# An antibody Fv against a PemK/MazF family toxin

The target was a PemK/MazF family toxin from a type II toxin-antitoxin system of the PVC group of bacteria.

Target sequence: MPRANPGEVWIVDLGLAAKVRPCLILGDYPKDDELALVIIVPHTTAVRNNRWEVSIPKTFLKTGVFHLQQLQAVPVVRLQRRIGELTEEELRLVRSKLSELLHLAPPAT

Starting Fv: VH: EVQLVESGGGLVQPGGSLRLSCAASEFTLSSYYMSWVRQAPGKGLEWVSVIYTRGDTDYADSVKGRFTISRDNSKNTLYLQMNSLRAEDTGVYYCAREQLPSLFYWGQGTLVTVSS VL: DIQMTQSPSSLSASVGDRVTITCQASQDIDEYLNWYQQKPGKAPKLLIFDADTLQTGVPSRFSASGSGTDFTFTISSLQPEDIATYYCHQAFHNFQTFGQGTRLEIK

The two are predicted to dock like this:
């Protein structure tokens, strides 16, 4: 199975009933000496219009948002299929909102 | 209209090699995930390989190590290099373009026959 | 690998009949299932994606449903041009798989 790279969107089995979701890969794929976890943000069609929802239209996604409050680590074995990727600009937008959510310094533009 | 045209099929001995081509028109091939799918005579469809937009690849276990998918972006052409061919590799080979994790556009296929 | 099992393997029906084909996945694939039509000597054609969504230009007599492991494909009123082999396809996992096919004939 190819390694997942930051900025890619994968089908991920989140381990809850009926919770298979497209997820944005945010972290590096783990090295052999690291935990077998990857950091993701799920995409959802259940839009609530709050400040932590980021809309990035793509042909491979249903209309919806990346839900930043659901930022989480998942086991790499839960990654099922790569279905697309964000542009550098789109990924920068998500990272900027995540930095705000987590009270981190803003990423460089 | 989107078109995919396969070529390069033919008769080959077991252990031999062939290179299949798929010429794409009306779209930029490197902007989409591209797959090969094969069908043995009288049998069902079998996915063979994919090349992603970044150029990395995946293969079915039955062909891994023997087949190589590639592309030439300047010719807008997809390739399948098939080495160490076996009788069970006989079939029609289709190239297909992925759209919304489905194989929407298909070529008409090229026949590969592996026989003594 | 995710195995996809179609039933029946072949089917004869009359023009105007309702036709039902089923597909079962060996594991939960949510709604990542597609249906293709292949006429003799032709390439497959996508009819339905995401388990239940008709591709543009596909006649409304075609429909499908299902989620998880059990999926159903229906032709509400069979037409002569529907003679084909029908395949389900899981797009859930990188190593994609197809059902073995259902050959449909007109009586």

The site centred on the strand from Q80 to E85, alongside E8, I11, D13, V20 and the loop from T59 to K62. Target residues carry no prefix, while H: and L: mark the antibody's heavy and light chains, each numbered sequentially. All structures and binding effects here were computed, and none was measured.

## The heavy chain along the strand

With H:Y33L/H:Y52H, predicted binding stayed about level with the starting design. The ring of H:Y33 had rested on R82 and I83, which leucine only grazed. Histidine kept the contact of H:Y52 with R82 and added a hydrogen bond, so gains and losses may have cancelled.

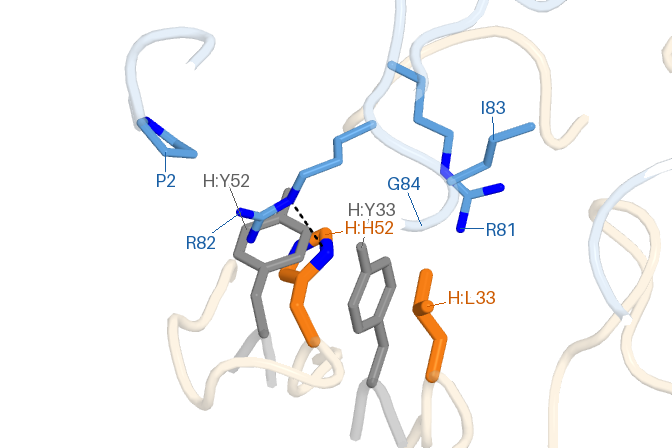
H:Y33L/H:Y52H near R81, R82 and I83, with old side chains gray, new ones orange and target residues blue. Each close-up shows one of several predicted models, with close polar atoms joined by dashes; the discussion ignores those that don't recur across predictions.

H:T53H/H:P101Q was also expected to bind about as well as the start. H:T53 gave up its hydrogen bond to E85, while the longer glutamine at H:101 reached I11 and I83. Neither pair was kept.

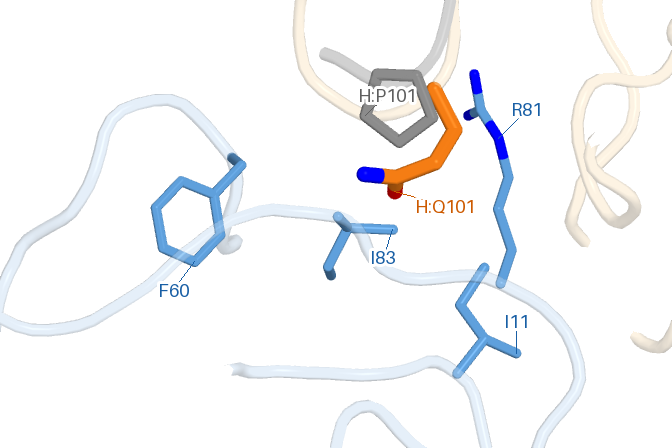
H:P101Q beside I11, F60, R81 and I83.

The variant H:D56E/L:F95Y was expected to be a weaker binder. H:D56 had formed a salt bridge with R82, and L:F95 had made no lasting contact. Glutamate preserves the charge but lengthens its reach; with no reliable model of the complex, however, neither substitution could be blamed.

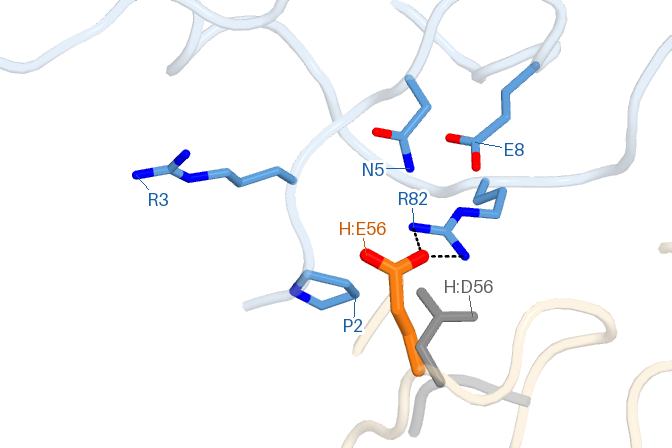
H:D56E near E8 and R82.

## The light-chain loops and their neighbours

L:E31N left predicted binding essentially unchanged and was not adopted. The neutral amide lost the salt bridge to K62, suggesting that this particular ion pair contributed little.

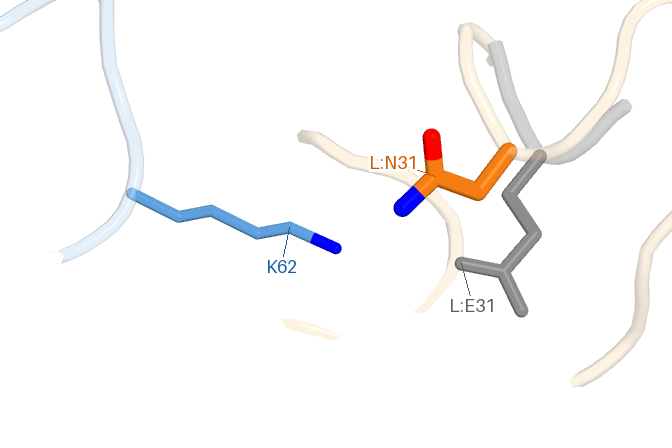
L:E31N beside K62.

A much weaker binder was expected from H:Y33M/H:L100Y/L:Y32S. It removed the rings lying against R82 and I83 (H:Y33) and against I11 (L:Y32), and enlarged a residue that had brushed T59 and F60. The complex could not be modelled with confidence, leaving the cause open.

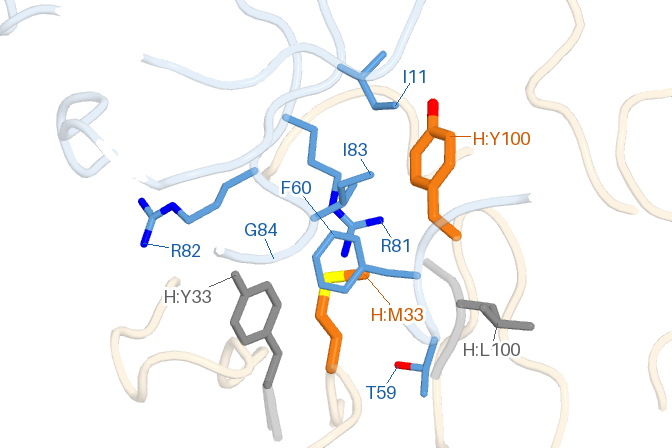
H:L100Y and H:Y33M near T59, F60, R82 and I83.

L:H93G alone was expected to be a far weaker binder. Histidine had leaned against M1 and Q80, and the variant found no dependable placement. Glycine removes the side chain and frees the backbone, which may have unsettled CDR-L3.

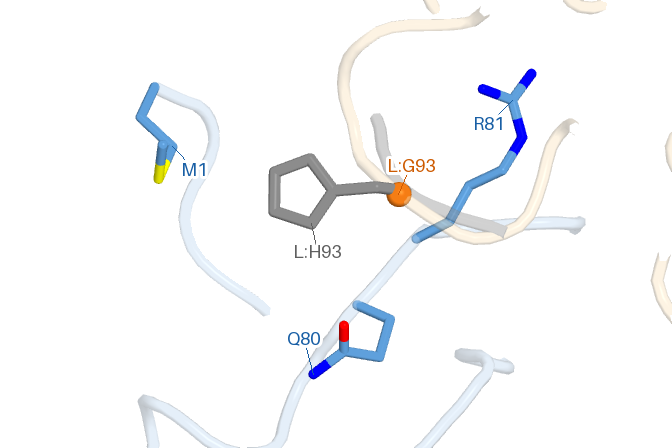
L:H93G near M1, Q80 and R81.

L:N94Q was expected to be a stronger binder and became the running best. Glutamine kept the backbone-to-backbone hydrogen bond with Q80 but lost asparagine's contact with R81 and its hydrogen bond to the R82 backbone. These contacts did not explain the gain.

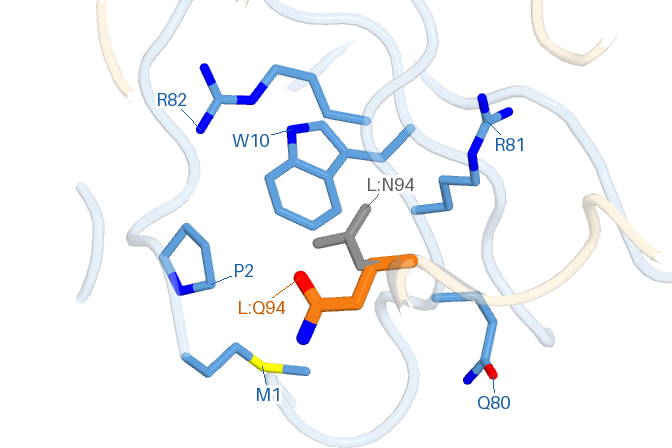
L:N94Q near Q80, R81 and R82.

Compared with that running best, H:Q99N/L:F92R was expected to be a weaker binder. Arginine gained a salt bridge with D13 and a hydrogen bond to Q80, but lost phenylalanine's contact with I11. H:N99 lost only a faint touch on T59. The new polar bonds may not have repaid the loss of nonpolar packing.

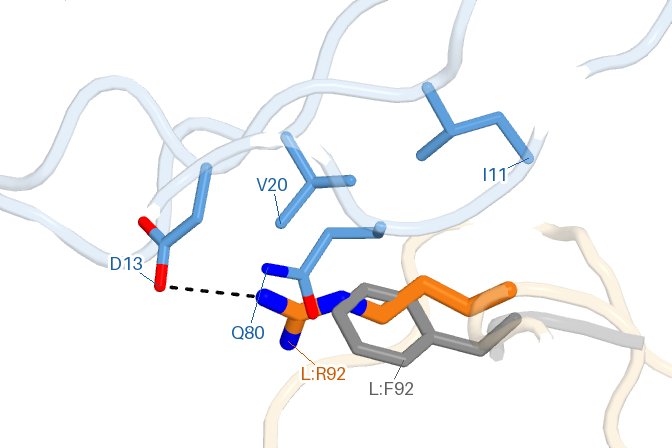
L:F92R among I11, D13, V20 and Q80.

## The strand and the V20 edge

H:Y33K made little difference to predicted binding. In the running best, tyrosine covered R82, I83 and G84 and hydrogen-bonded to E85 and the G84 backbone. Lysine lay against I83 and bonded to its backbone, perhaps offsetting the cost of a positive charge near R81.

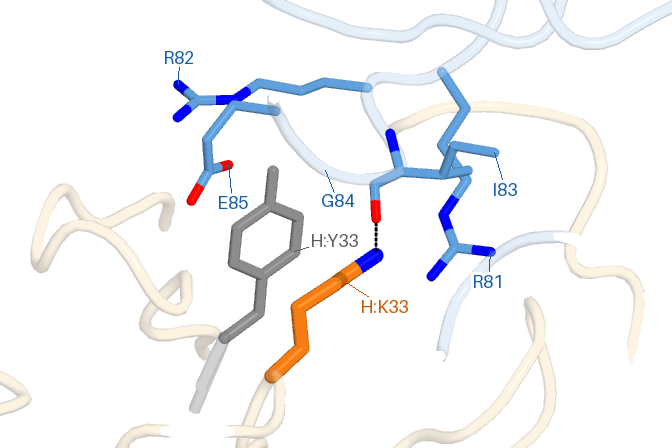
H:Y33K along R81 to E85.

For L:H93Q, the prediction was again about level. Histidine by now only skimmed Q80 and R81, and glutamine's new hydrogen bond to Q80 brought no evident benefit. The earlier glycine result therefore probably did not reflect a need for histidine itself.

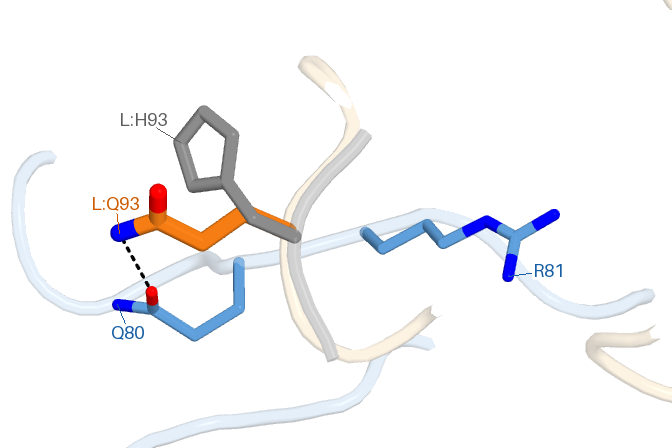
L:H93Q beside Q80 and R81.

H:R54K/H:F104A/L:D30S was expected to bind much like the running best, which remained the L:N94Q design. Lysine lost arginine's salt bridge with E8, serine sat against V20 as aspartate had, and H:104 stayed clear of the target. The E8 bridge seemed dispensable, unless another substitution masked its loss.

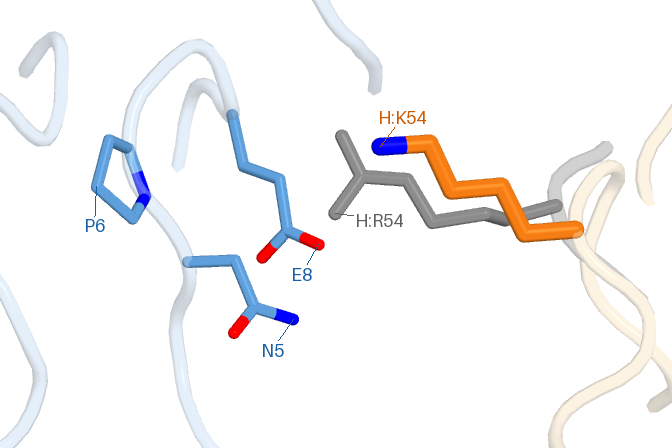
H:R54K near N5, P6 and E8.

A stronger binder was expected from H:Y33F/L:D30S, and both substitutions were carried forward. Phenylalanine still covered R82 to G84 without tyrosine's hydrogen bonds, serine stayed against V20, and H:L100 gained contact with L61. Shedding a hydroxyl and a charge beside nonpolar surfaces may have lowered the cost of displacing water, though neither substitution was tested alone.

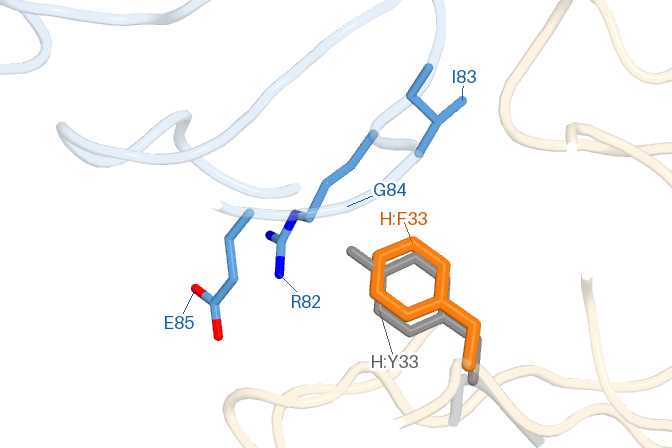
H:Y33F against R82, I83, G84 and E85.

## The I11 patch and CDR-H2

H:T53H/L:Y32L was expected to be a much weaker binder than the new running best. Histidine kept a hydrogen bond to E85, but leucine reached only I11, where L:Y32 had spanned I11 and V20. Since H:T53H had been tolerated in an earlier pair, the lost ring was the likelier cause.

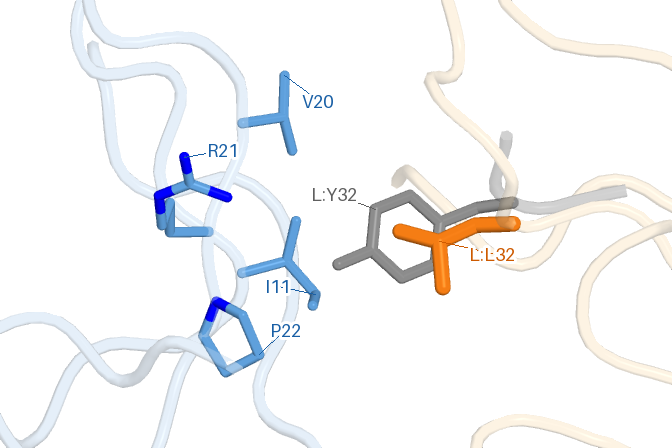
L:Y32L near I11, V20 and P22.

H:D58T/L:F92L also gave what was expected to be a weaker binder. Threonine drew back from P2, while leucine held V20 but lost I11 and Q80. As with arginine at L:92, a poorer prediction accompanied the loss of I11, although the partner substitution could have contributed.

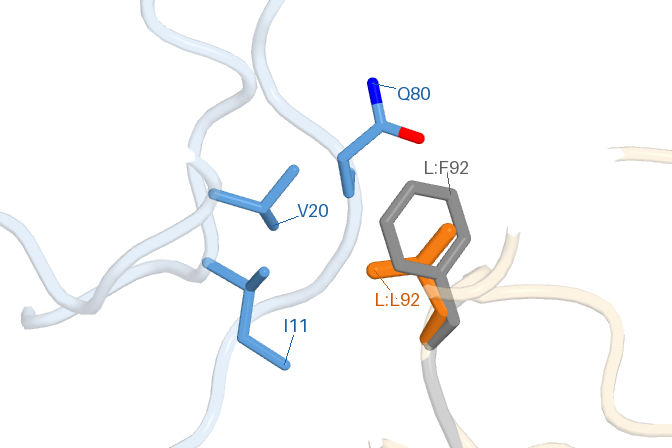
L:F92L near I11, V20 and Q80.

With H:Y52H/H:D56R/L:Y32K, the expectation was a far weaker binder. Histidine again hydrogen-bonded to R82. H:R56 bonded to E8 and the R3 backbone, but replaced the salt bridge to R82 with a like charge. L:K32 lost V20 and brought a charge beside I11. Either the repulsion or the missing ring could have done the damage.

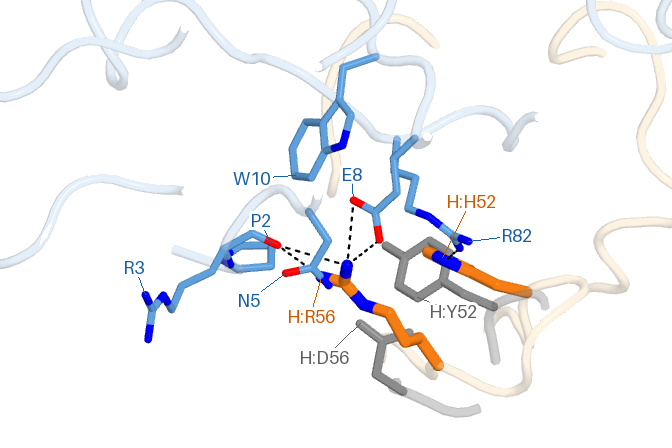
H:D56R and H:Y52H near R3, E8 and R82.

## CDR-L3 and the T59 to K62 loop

H:Y32F/L:F92Y/L:H93V was expected to be a stronger binder and took over as the running best. H:F32 settled against T59, which tyrosine had only brushed. L:Y92 preserved the ring's contacts with I11, V20 and Q80, and valine, like histidine, skimmed Q80 and R81. The backbone hydrogen bond from L:Q94 to Q80 disappeared. Closer packing at T59 may have helped, but the credit could not be divided.

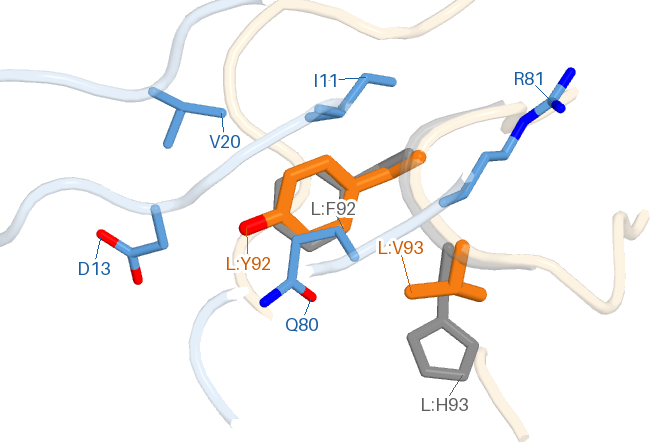
L:F92Y and L:H93V near I11, V20, Q80 and R81.

Added to that design, H:P101A/L:T53D was expected to give a stronger binder still, and both substitutions were kept. Alanine loosened proline's contact with I83, whereas aspartate formed a salt bridge with K62 from a position that had made no lasting contact. The bridge was a plausible contributor, although replacing proline could also have relaxed CDR-H3.

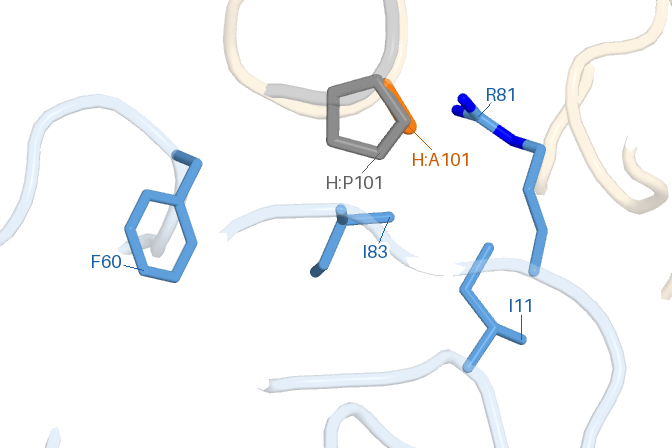
H:P101A near I11, F60, R81 and I83.

L:Y92H was expected to be a weaker binder and was not kept. The smaller, more polar ring retained V20 and Q80 and added a hydrogen bond to Q80, but lost I11. As a lone substitution, it gave the clearest evidence that this position needed a large ring reaching I11.

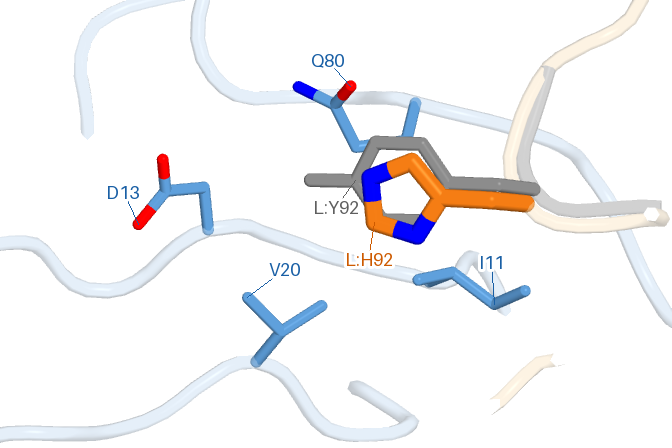
L:Y92H among I11, D13, V20 and Q80.

## What the target wants from a binder

The overall best design carried H:Y32F/H:Y33F/H:P101A and L:D30S/L:T53D/L:F92Y/L:H93V/L:N94Q. It was expected to be a far stronger binder than the start, and its interface was modelled with confidence.

Final Fv: VH: EVQLVESGGGLVQPGGSLRLSCAASEFTLSSFFMSWVRQAPGKGLEWVSVIYTRGDTDYADSVKGRFTISRDNSKNTLYLQMNSLRAEDTGVYYCAREQLASLFYWGQGTLVTVSS VL: DIQMTQSPSSLSASVGDRVTITCQASQDISEYLNWYQQKPGKAPKLLIFDADDLQTGVPSRFSASGSGTDFTFTISSLQPEDIATYYCHQAYVQFQTFGQGTRLEIK

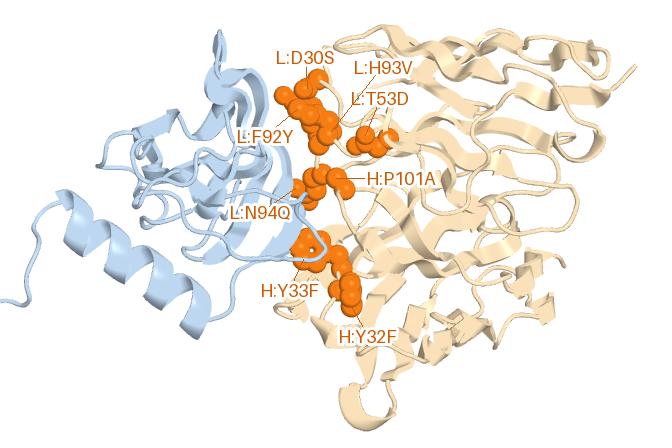
The final complex, with the target pale blue, the binder pale orange and side chains that differ from the start as orange spheres.

The predictions favored large aromatic rings over I11 and V20: tyrosine at L:32 and phenylalanine or tyrosine at L:92. Every variant that lost either ring was predicted to bind more weakly, even when it gained polar bonds. In the best design, H:F33 covered R82 to G84, though that position tolerated other side chains, while H:F32 and H:L100 lay along the T59 to K62 loop.

Around these contacts, the favored design met basic residues with acids: H:D56 at R82, H:E98 at R81, and L:D50 and L:D53 at K62. H:Y52 rested on R82, H:T53 and H:R54 engaged E85, and the L:A91 backbone bonded to R81. Several of these were never varied, so their importance was inferred from the model alone.

The predictions also favored glutamine over asparagine at L:94. They argued against glycine at L:93, against smaller or charged side chains at L:32 and L:92, and, less certainly, against replacing the aspartate at H:56.